Residue replacements in a nanobody against a tail assembly chaperone

The target is a tail assembly chaperone, or possibly one domain of it: MAKSFKIQLNPTFQSAVEIPRVGGDPMRVTFTFKAFDRLAMARIFDKWKEQGEEMLKQMREDTENDNPWSMEKLTTKEIELQASQLKDVVDGWGFSDEFNDENIEALVGTAVSVTDAIMEQYHEAYARARKGN
The binder is a nanobody, its residues numbered sequentially along the chain, and it starts as: EVQLQASGGGFVQPGGSLRLSCAASGAISNVYYEGWFRQAPGKEREFVSAIFLDGGISHYYADSVKGRFTISRDNSKNTVYLQMNSLRAEDTATYYCAWLGWGRNGLNSIYWGQGTQVTVSS

A model of the two together, with the target as the first chain:
Amino acid sequence: MAKSFKIQLNPTFQSAVEIPRVGGDPMRVTFTFKAFDRLAMARIFDKWKEQGEEMLKQMREDTENDNPWSMEKLTTKEIELQASQLKDVVDGWGFSDEFNDENIEALVGTAVSVTDAIMEQYHEAYARARKGN
Amino acid sequence: EVQLQASGGGFVQPGGSLRLSCAASGAISNVYYEGWFRQAPGKEREFVSAIFLDGGISHYYADSVKGRFTISRDNSKNTVYLQMNSLRAEDTATYYCAWLGWGRNGLNSIYWGQGTQVTVSS
């Protein structure tokens, strides 16, 4: 029986993420991540860098016009940016809440370490693939 | 993982001076913004001063502190300073620092630290 192996990546993969919670124990939640080849992933990183540069430009322009950002505005903009970036690599999740833009922002806004936890698991999946795991 | 630590607060008479410091507990690469904020009792937190590090170095101050406060950076110690001169009672507040840097893979990272108390009173 001949084996059939395809070069094309599966479009998604699943991995469990330990989601930190303020005032409680972490929750283990399965996320569905988008799988990108090396060039596609590089384009995503370039996009994220450009988004961060646009935020910096806005901060600078507002500051120069005597409208410097408050801590609340800094936090709001970080949440919006991180939520947008998660949408680029996450395709779904195991929360009972609907997977949509509003709920992604809500999740990111619950604790400062949430986005880091999700992205660490995503990068770990790619680190395993590089090492032949 | 990396935390900021604001220090150097204290009690001072009107017209006096204090120097605040903000240092990171570990290495943070690609920092592009270093800001000082303050919160007086019963008020919202407000902007005080910032350094932008994108390309050149630019310094900004709130109108209420312009000419009296000076923000500076010591790259060798990874530390930001706020020199506060000609202090007034209205400068009484808890002072906080915040830094923004490019995180892994281009994501922004905001770093905050515990504040330091400045009290200006006769």
């Amino acid at each position: 029986m001949a084996k059939s192996f395809k070069i094309q990546l599966n479009p998604t993969f699943q991995s469990a993420v330990e989601i930190p919670r303020v005032g409680g124990d972490p929750m283990r939640v399965t996320f569905t991540f988008k799988a990108f080849d090396r060039l596609a992933m590089a384009r995503i990183f370039d996009k994220w860098k450009e988004q961060g540069e646009e935020m910096l430009k806005q901060m600078r322009e507002d500051t120069e016009n005597d409208n410097p950002w408050s801590m609340e505005k800094l936090t709001t903009k970080e949440i919006e940016l991180q939520a947008s970036q998660l949408k680029d690599v996450v395709d779904g999740w195991g929360f009972s809440d609907e997977f949509n833009d509003e709920n992604i922002e809500a999740l990111v806004g619950t604790a400062v370490s949430v986005t880091d936890a999700i992205m660490e698991q995503y990068h770990e999946a790619y680190a395993r693939a590089r090492k032949g795991n | 993982e990396v935390q900021l630590q604001a220090s150097g607060g204290g009690f001072v008479q009107p017209g006096g001076s204090l120097r605040l410091s903000c240092a990171a507990s570990g290495a943070i690469s690609n920092v592009y913004y270093e800001g000082w904020f303050r919160q007086a009792p019963g008020k919202e937190r407000e902007f005080v001063s910032a350094i932008f590090l994108d390309g050149g170095i630019s310094h900004y101050y709130a109108d209420s502190v312009k000419g009296r406060f000076t923000i500076s950076r010591d790259n060798s110690k990874n530390t930001v300073y706020l020199q506060m001169n000609s202090l007034r009672a209205e400068d009484t507040a808890t002072y906080y620092c915040a830094w923004l840097g490019w995180g892994r893979n281009g994501l922004n990272s905001i770093y905050w630290g515990q504040g330091t108390q400045v009290t200006v009173s006769s």
The structures and the binding effects described here are all computed; they may be plausible, but nothing has been measured.

1. What happens when the binder's Y32, in CDR1, becomes leucine and its N108, in CDR3, becomes phenylalanine (Y32L, N108F)? The double mutant is superior to the starting design by the score, and it becomes the baseline. Y32 packs against the target's L56, and L32 keeps that contact. N108 touches only the target's L81, whereas F108 reaches G52 and M55 as well, and its backbone hydrogen-bonds to Q82. The larger side chain at 108 probably covers more of the target, though the pair doesn't show how much each replacement contributes.

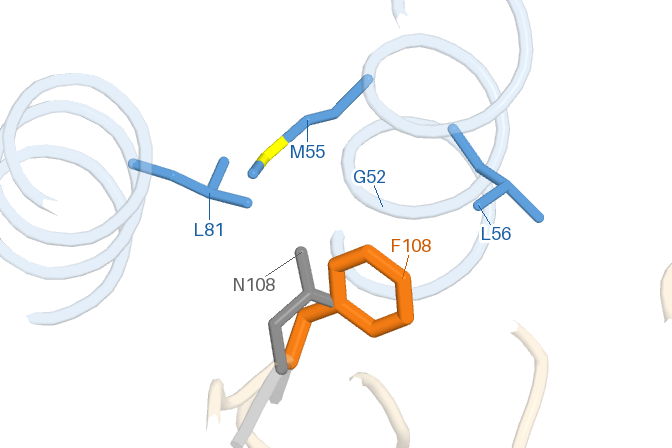
Close-up of N108F, with the old side chain in gray, the new one in orange and target residues G52, M55, L56 and L81 in blue. Here and below, any dashes link polar atoms that lie close in one sampled model; the description keeps to bonds found in a majority of the models.

2. Can the CDR2 residue F52 be exchanged for a larger aromatic while S109, in CDR3, also becomes aromatic (F52W, S109Y)? The predicted effect is negative, so the baseline stays. W52 touches the same target residues as F52 did: L56, M59, R60 and T63. Y109 gains packing and a hydrogen bond to the target's D116, where S109 made only faint contact with E78 and Q82. Meanwhile the backbone of N105 loses its hydrogen bond to H123. These contacts don't explain the result well; tryptophan's extra bulk may be a strain at 52.

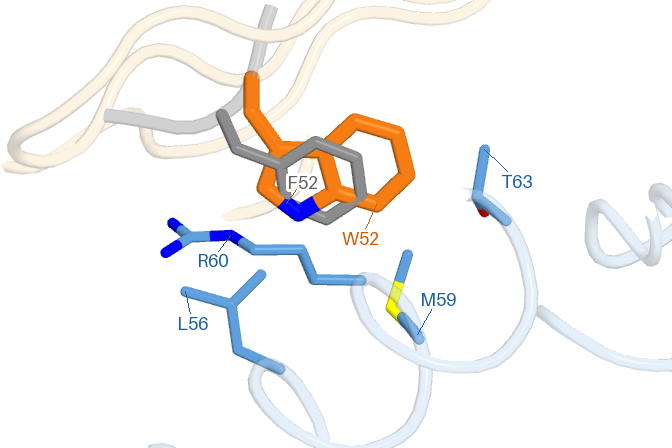
Close-up of F52W, with target residues L56, M59, R60 and T63.

3. What if W102, a CDR3 tryptophan lying against the target's W48, K49 and G52, becomes a positively charged arginine (W102R)? Predicted affinity increases, and this single mutant is the new baseline. The side chain of R102 packs on the target's F45 and hydrogen-bonds to its backbone. Nearby, the binder's N30 now touches K49, and L32 extends to G52 and E53, while F37 and L100 give up some packing. The likely gain is a long polar side chain that can hydrogen-bond where the tryptophan only packed.

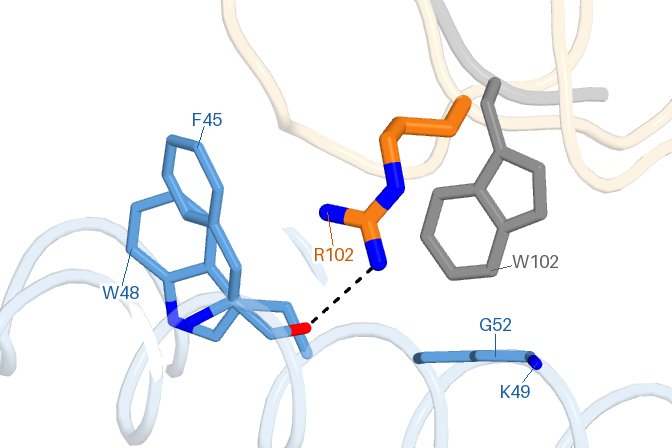
Close-up of W102R, with target residues F45, W48, K49 and G52.

4. How does the baseline respond when F52 loses its ring and F108 becomes proline (F52I, F108P)? This mutant is far inferior by the score, and the baseline is kept. I52 holds on to the target's R60 and T63 but no longer touches L56 or M59. P108 packs on G52, M55 and L81, giving up W48, K49 and the backbone hydrogen bond to Q85. The whole pose also shifts, and N30 and L32 lose contacts. Isoleucine is probably too short to span the patch that F52 covers, but the two replacements can't be separated.

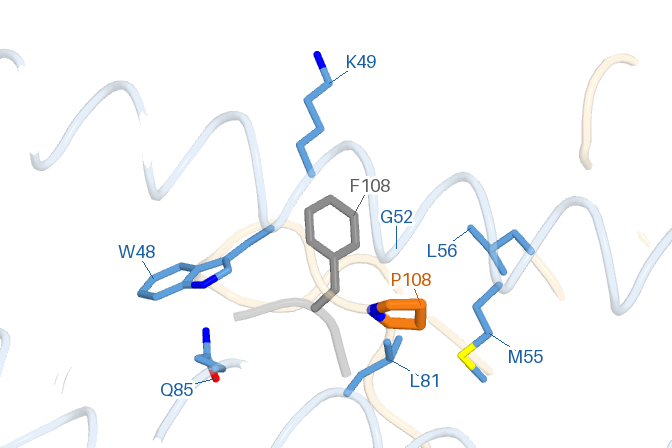
Close-up of F108P, with target residues W48, K49, G52, M55, L56, L81 and Q85.

5. Does it help to make N30, in CDR1, greasy and N105, in CDR3, acidic (N30I, N105E)? The predicted effect is negative, and the baseline is unchanged. I30 still packs on the target's K49, just as N30 does. N105 hydrogen-bonds to D116 and packs on M119; E105 loses both contacts, though it packs on H123 and keeps its backbone hydrogen bond there. R102 also loses its hydrogen bond to F45. A plausible reason is that glutamate's negative charge is unwelcome near the acidic D116.

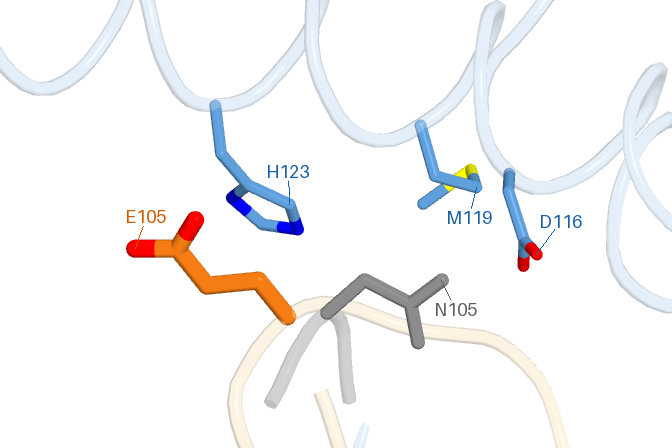
Close-up of N105E, with target residues D116, M119 and H123.

6. Would a tyrosine at 107 and a valine at 109, both in CDR3, serve better than the leucine and serine there (L107Y, S109V)? By the score the mutant is inferior, and the baseline remains. Y107 keeps the target's W48, T115 and M119, exchanges Q85 for Q82, and adds packing and a hydrogen bond to D116. V109 loses the hydrogen bond that S109 makes to Q82, and L32 and N30 lose contacts farther away. Valine's side chain can't hydrogen-bond, which may be part of the cost, but the gains at 107 leave the result only partly explained.

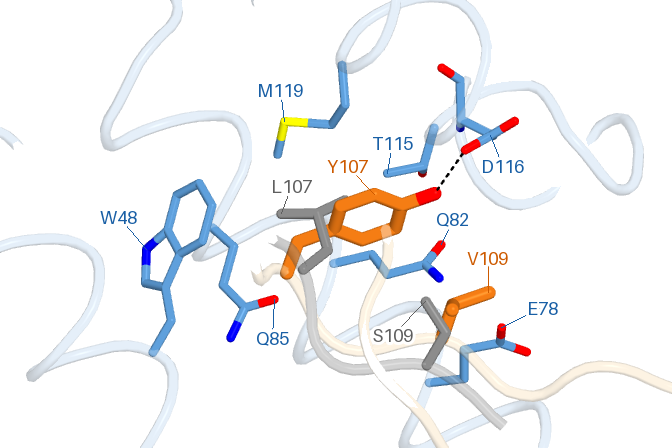
Close-up of L107Y and S109V, with target residues W48, E78, Q82, Q85, T115, D116 and M119.

7. What follows if R102 has its charge reversed and S109 is reduced to glycine (R102D, S109G)? Predicted affinity decreases by a wide margin, so the baseline holds. R102 packs on the target's F45 and hydrogen-bonds to its backbone; D102 makes no steady contact with the target at all. G109 loses the hydrogen bond to Q82, and the one from N105 to D116 disappears too. Aspartate is much shorter than arginine and probably can't reach F45, although the glycine may share the blame.

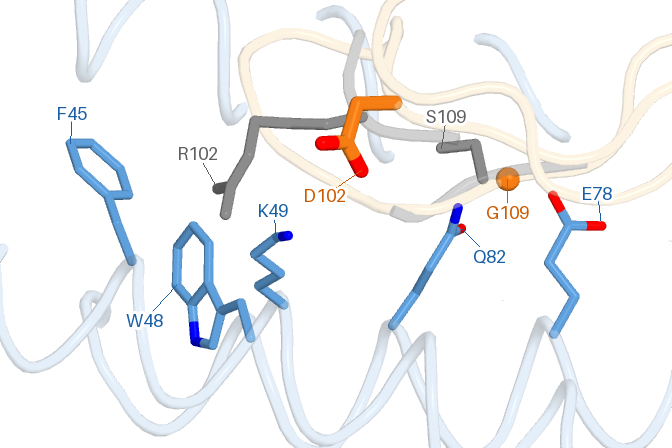
Close-up of R102D and S109G, with target residues F45, W48, K49, E78 and Q82.

8. Is the aromatic ring of F108 needed, or will a polar glutamine do (F108Q)? The mutant scores about level with the baseline, which stays in place. F108 packs on the target's W48, K49 and G52, with a backbone hydrogen bond to Q85. Q108 packs on G52 alone, and its backbone bonds to Q82 instead. L107 picks up Q82, while R102 loses its hydrogen bond to F45. Because this replacement stands alone, it suggests that position 108 tolerates a fairly long polar side chain as well as an aromatic one.

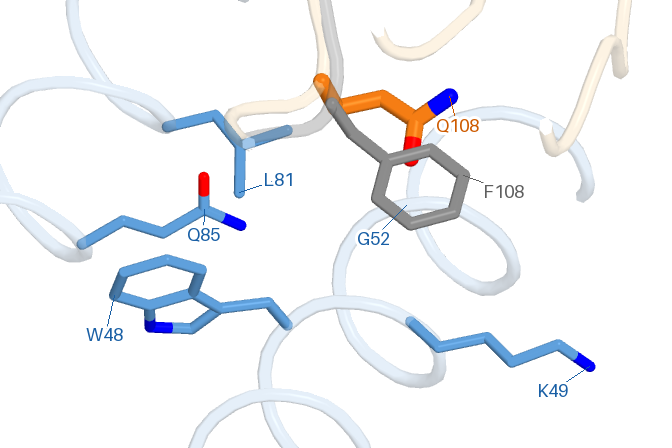
Close-up of F108Q, with target residues W48, K49, G52, L81 and Q85.

9. Can F52 become leucine while R102 keeps its positive charge as lysine (F52L, R102K)? The predicted effect is negative, and the baseline carries on. L52 touches the target's L56 and R60 but loses M59 and T63. K102 loses both the packing on F45 and the hydrogen bond to its backbone, and finds no steady contact in exchange. Positive charge alone therefore doesn't seem to replace what arginine does at 102, though the smaller residue at 52 may also weigh on the result.

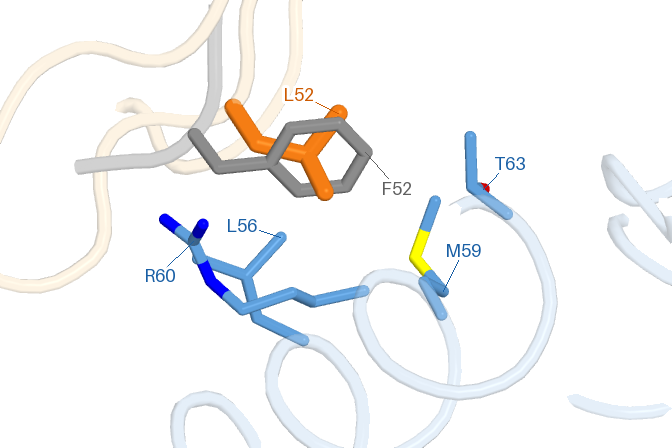
Close-up of F52L, with target residues L56, M59, R60 and T63.

10. What if position 52 takes a methionine, and L107 becomes its branched relative isoleucine (F52M, L107I)? This double mutant is superior by the score and becomes the baseline. M52 packs on the same four target residues as F52: L56, M59, R60 and T63. I107 keeps W48, Q85, T115 and M119 and adds Q82. Methionine is long enough to span the patch without a ring, which may suit it, but contacts this similar don't really account for the gain, nor do they divide it between the two positions.

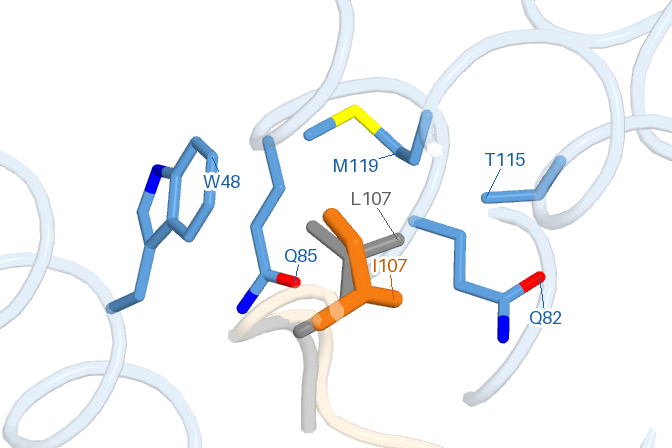
Close-up of L107I, with target residues W48, Q82, Q85, T115 and M119.

11. How does CDR1 fare with a negative charge in place of the greasy L32 (L32E)? Far worse: predicted affinity decreases strongly, and the baseline is retained. L32 packs on the target's G52, E53 and L56. E32 loses that packing and brings its charge close to E53, which is also negative. N30, M52 and D54 each lose a contact as well. Repulsion between the two glutamates is the likely reason, and as the only replacement here, L32E carries the whole effect.

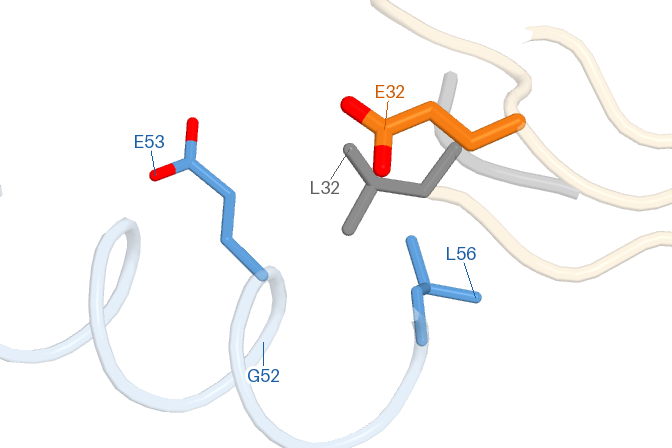
Close-up of L32E, with target residues G52, E53 and L56.

12. What does the baseline lose or gain if the original aromatics return at 32 and 52 (L32Y, M52F)? The mutant is far inferior by the score, and the baseline stands. Y32 packs only on the target's L56, without the G52 and E53 contacts of L32. F52 keeps M59, R60 and T63 but lets go of L56. R102 also loses its hydrogen bond to F45, although S58 gains one to R60. Two bulky rings may fit poorly here, yet the contacts alone hardly explain so large a drop.

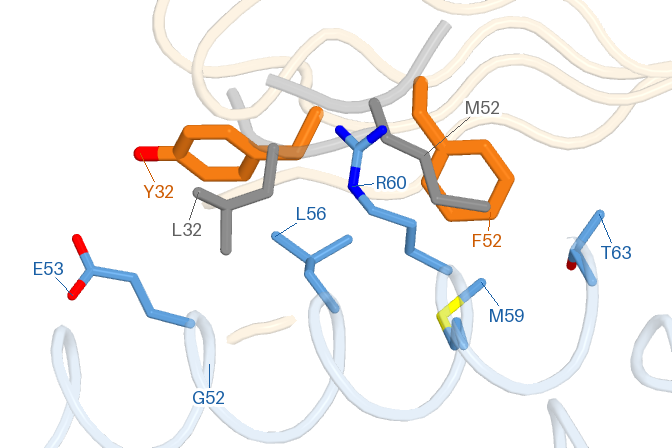
Close-up of M52F and L32Y, with target residues G52, E53, L56, M59, R60 and T63.

13. Could N105 be greasy instead of polar, with leucine restored at 107 (N105I, I107L)? The predicted effect is negative, so the baseline doesn't change. I105 still packs on the target's M119 and H123, but its backbone no longer hydrogen-bonds to H123. L107 keeps W48, Q85 and M119 while losing Q82 and T115. The differently branched leucine probably fills this site less fully than isoleucine, but the loss at 105 could matter just as much.

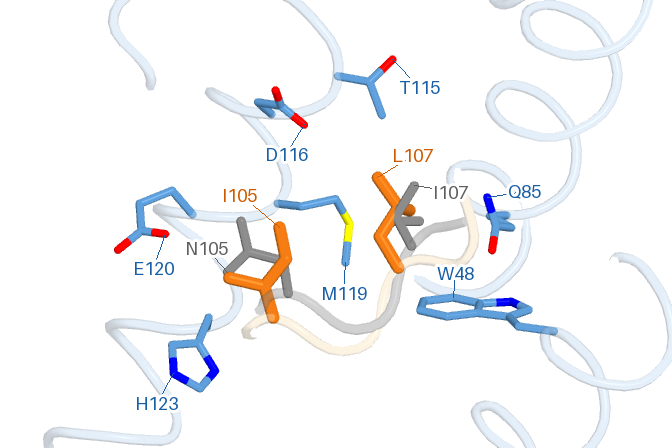
Close-up of I107L and N105I, with target residues W48, Q85, T115, D116, M119, E120 and H123.

14. What if M52 is shortened to isoleucine and N105 loses its side chain altogether (M52I, N105G)? Predicted affinity decreases greatly, and the baseline is kept. I52 packs on the target's L56 and R60 but not on M59 or T63. G105 has only weak contact with F45, W48 and M119, and no longer packs on H123 or bonds to it. The backbone hydrogen bond from F108 to Q82 goes too. Isoleucine's shorter reach at 52 is a reasonable suspect, but this pair can't convict it.

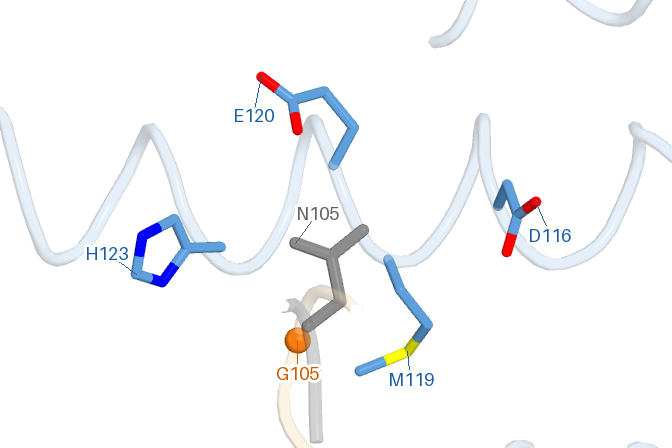
Close-up of N105G, with target residues D116, M119, E120 and H123.

15. Does isoleucine work in place of L32 when L100, in CDR3, is cut back to glycine (L32I, L100G)? The mutant is inferior by the score, leaving the baseline as it is. I32 packs on the target's G52 and L56 but loses E53. L100 has only slight contact with G52, M55 and M59, and G100 has none that lasts. F108 turns from W48 towards M55 and L81, and Y33 loses L56. The lost greasy surface at 100 may contribute, but neither replacement is isolated.

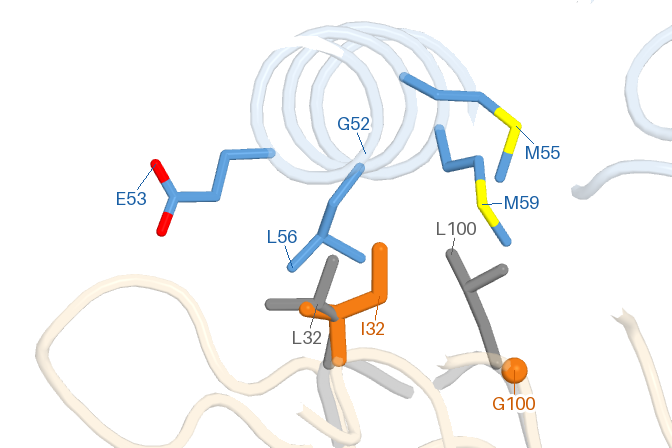
Close-up of L32I and L100G, with target residues G52, E53, M55, L56 and M59.

16. How does glycine at 105 fare when S109 becomes tyrosine in the same mutant (N105G, S109Y)? The predicted effect is positive, and this mutant becomes the baseline. G105 gives up N105's packing on the target's M119 and H123 and its backbone bond to H123. Y109 exchanges a hydrogen bond to Q82 for packing on T115 and D116. The binder's own R104, which isn't replaced, now packs on M119 and forms a salt bridge with D116. That pairing of opposite charges probably outweighs the contacts lost at N30, L32 and R102.

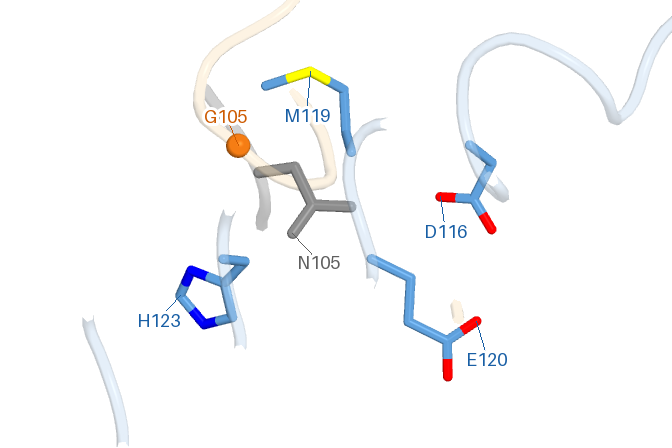
Close-up of N105G, with target residues D116, M119, E120 and H123.

17. If one positive charge near D116 is useful, is a second one, at 109, with a small polar residue at 108 (F108T, Y109R)? By the score this mutant is inferior, and the baseline stays. R109 does form a salt bridge with the target's D116, but R104 loses its own, so one charge pair merely replaces another. T108 keeps L81 and both backbone hydrogen bonds, to Q82 and Q85, and adds a side-chain bond to Q85. It loses W48, K49 and G52, probably because threonine is much smaller than phenylalanine.

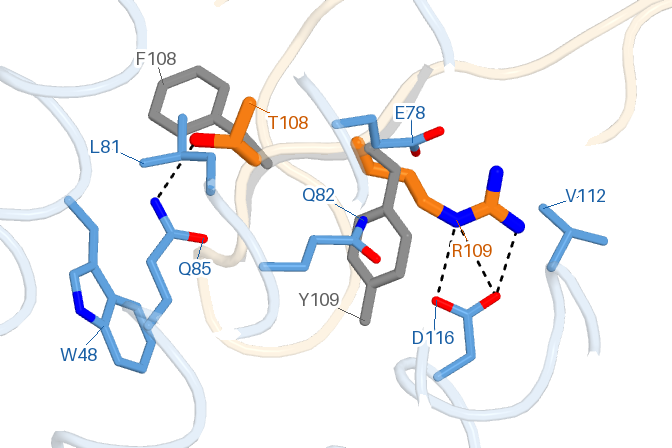
Close-up of F108T and Y109R, with target residues W48, E78, L81, Q82, Q85, V112 and D116.

18. What becomes of the centre of CDR3 when I107 turns polar and F108 turns acidic (I107T, F108D)? Predicted affinity decreases severely, and the baseline is retained. I107 packs on the target's W48, Q82, Q85 and M119, and F108 on W48, K49, G52 and L81. For T107 and D108 the model gives no placement reliable enough to read contacts from. Losing two greasy side chains beside W48 is a plausible reason, but which loss matters more remains open.

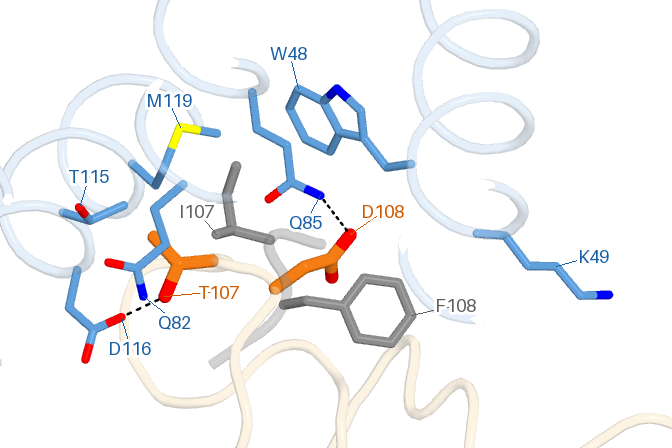
Close-up of F108D and I107T, with target residues W48, K49, Q82, Q85, T115, D116 and M119.

The best design overall is therefore the N105G, S109Y mutant, predicted to be far superior to the starting nanobody: EVQLQASGGGFVQPGGSLRLSCAASGAISNVLYEGWFRQAPGKEREFVSAIMLDGGISHYYADSVKGRFTISRDNSKNTVYLQMNSLRAEDTATYYCAWLGRGRGGIFYIYWGQGTQVTVSS

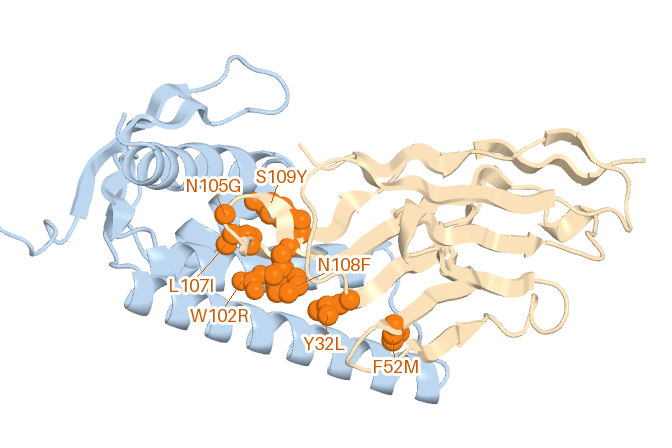
The whole final complex, with the target in pale blue, the binder in pale orange and the side chains that differ from the start as orange spheres.

What does this target want from a binder? The predictions favor greasy, uncharged contact with its helices, edged by a few well-placed polar groups. At 32, leucine packs on G52 and L56; glutamate is clearly to be avoided beside E53, while tyrosine and isoleucine fare worse only in company with other replacements. At 52, a long greasy side chain that spans L56, M59, R60 and T63 is favored. Methionine is in the best design, and the mutants with isoleucine or leucine there lose part of that span and score lower, though never as single replacements.

In CDR3, arginine at 102 has the clearest support, since it improves the prediction on its own; lysine and aspartate lose its contacts with F45. Isoleucine at 107 sits among W48, Q82, Q85 and M119, and no mutant with another residue there beats it. Position 108 accepts phenylalanine or glutamine about equally, whereas proline, threonine and aspartate appear only in weaker mutants. Near D116, one arginine at 104 supported by Y109 is favored, and an acid at 105 looks unwise. Glycine at 105 and tyrosine at 109 succeed together but each also appears in a losing pair, so their value seems to depend on what surrounds them.

Some contacts were never varied, so their worth is inferred from the model alone: D54 forms a salt bridge with the target's R60, Y60 hydrogen-bonds to E64, and the backbone of I110 bonds to E78. Keeping them is the cautious choice.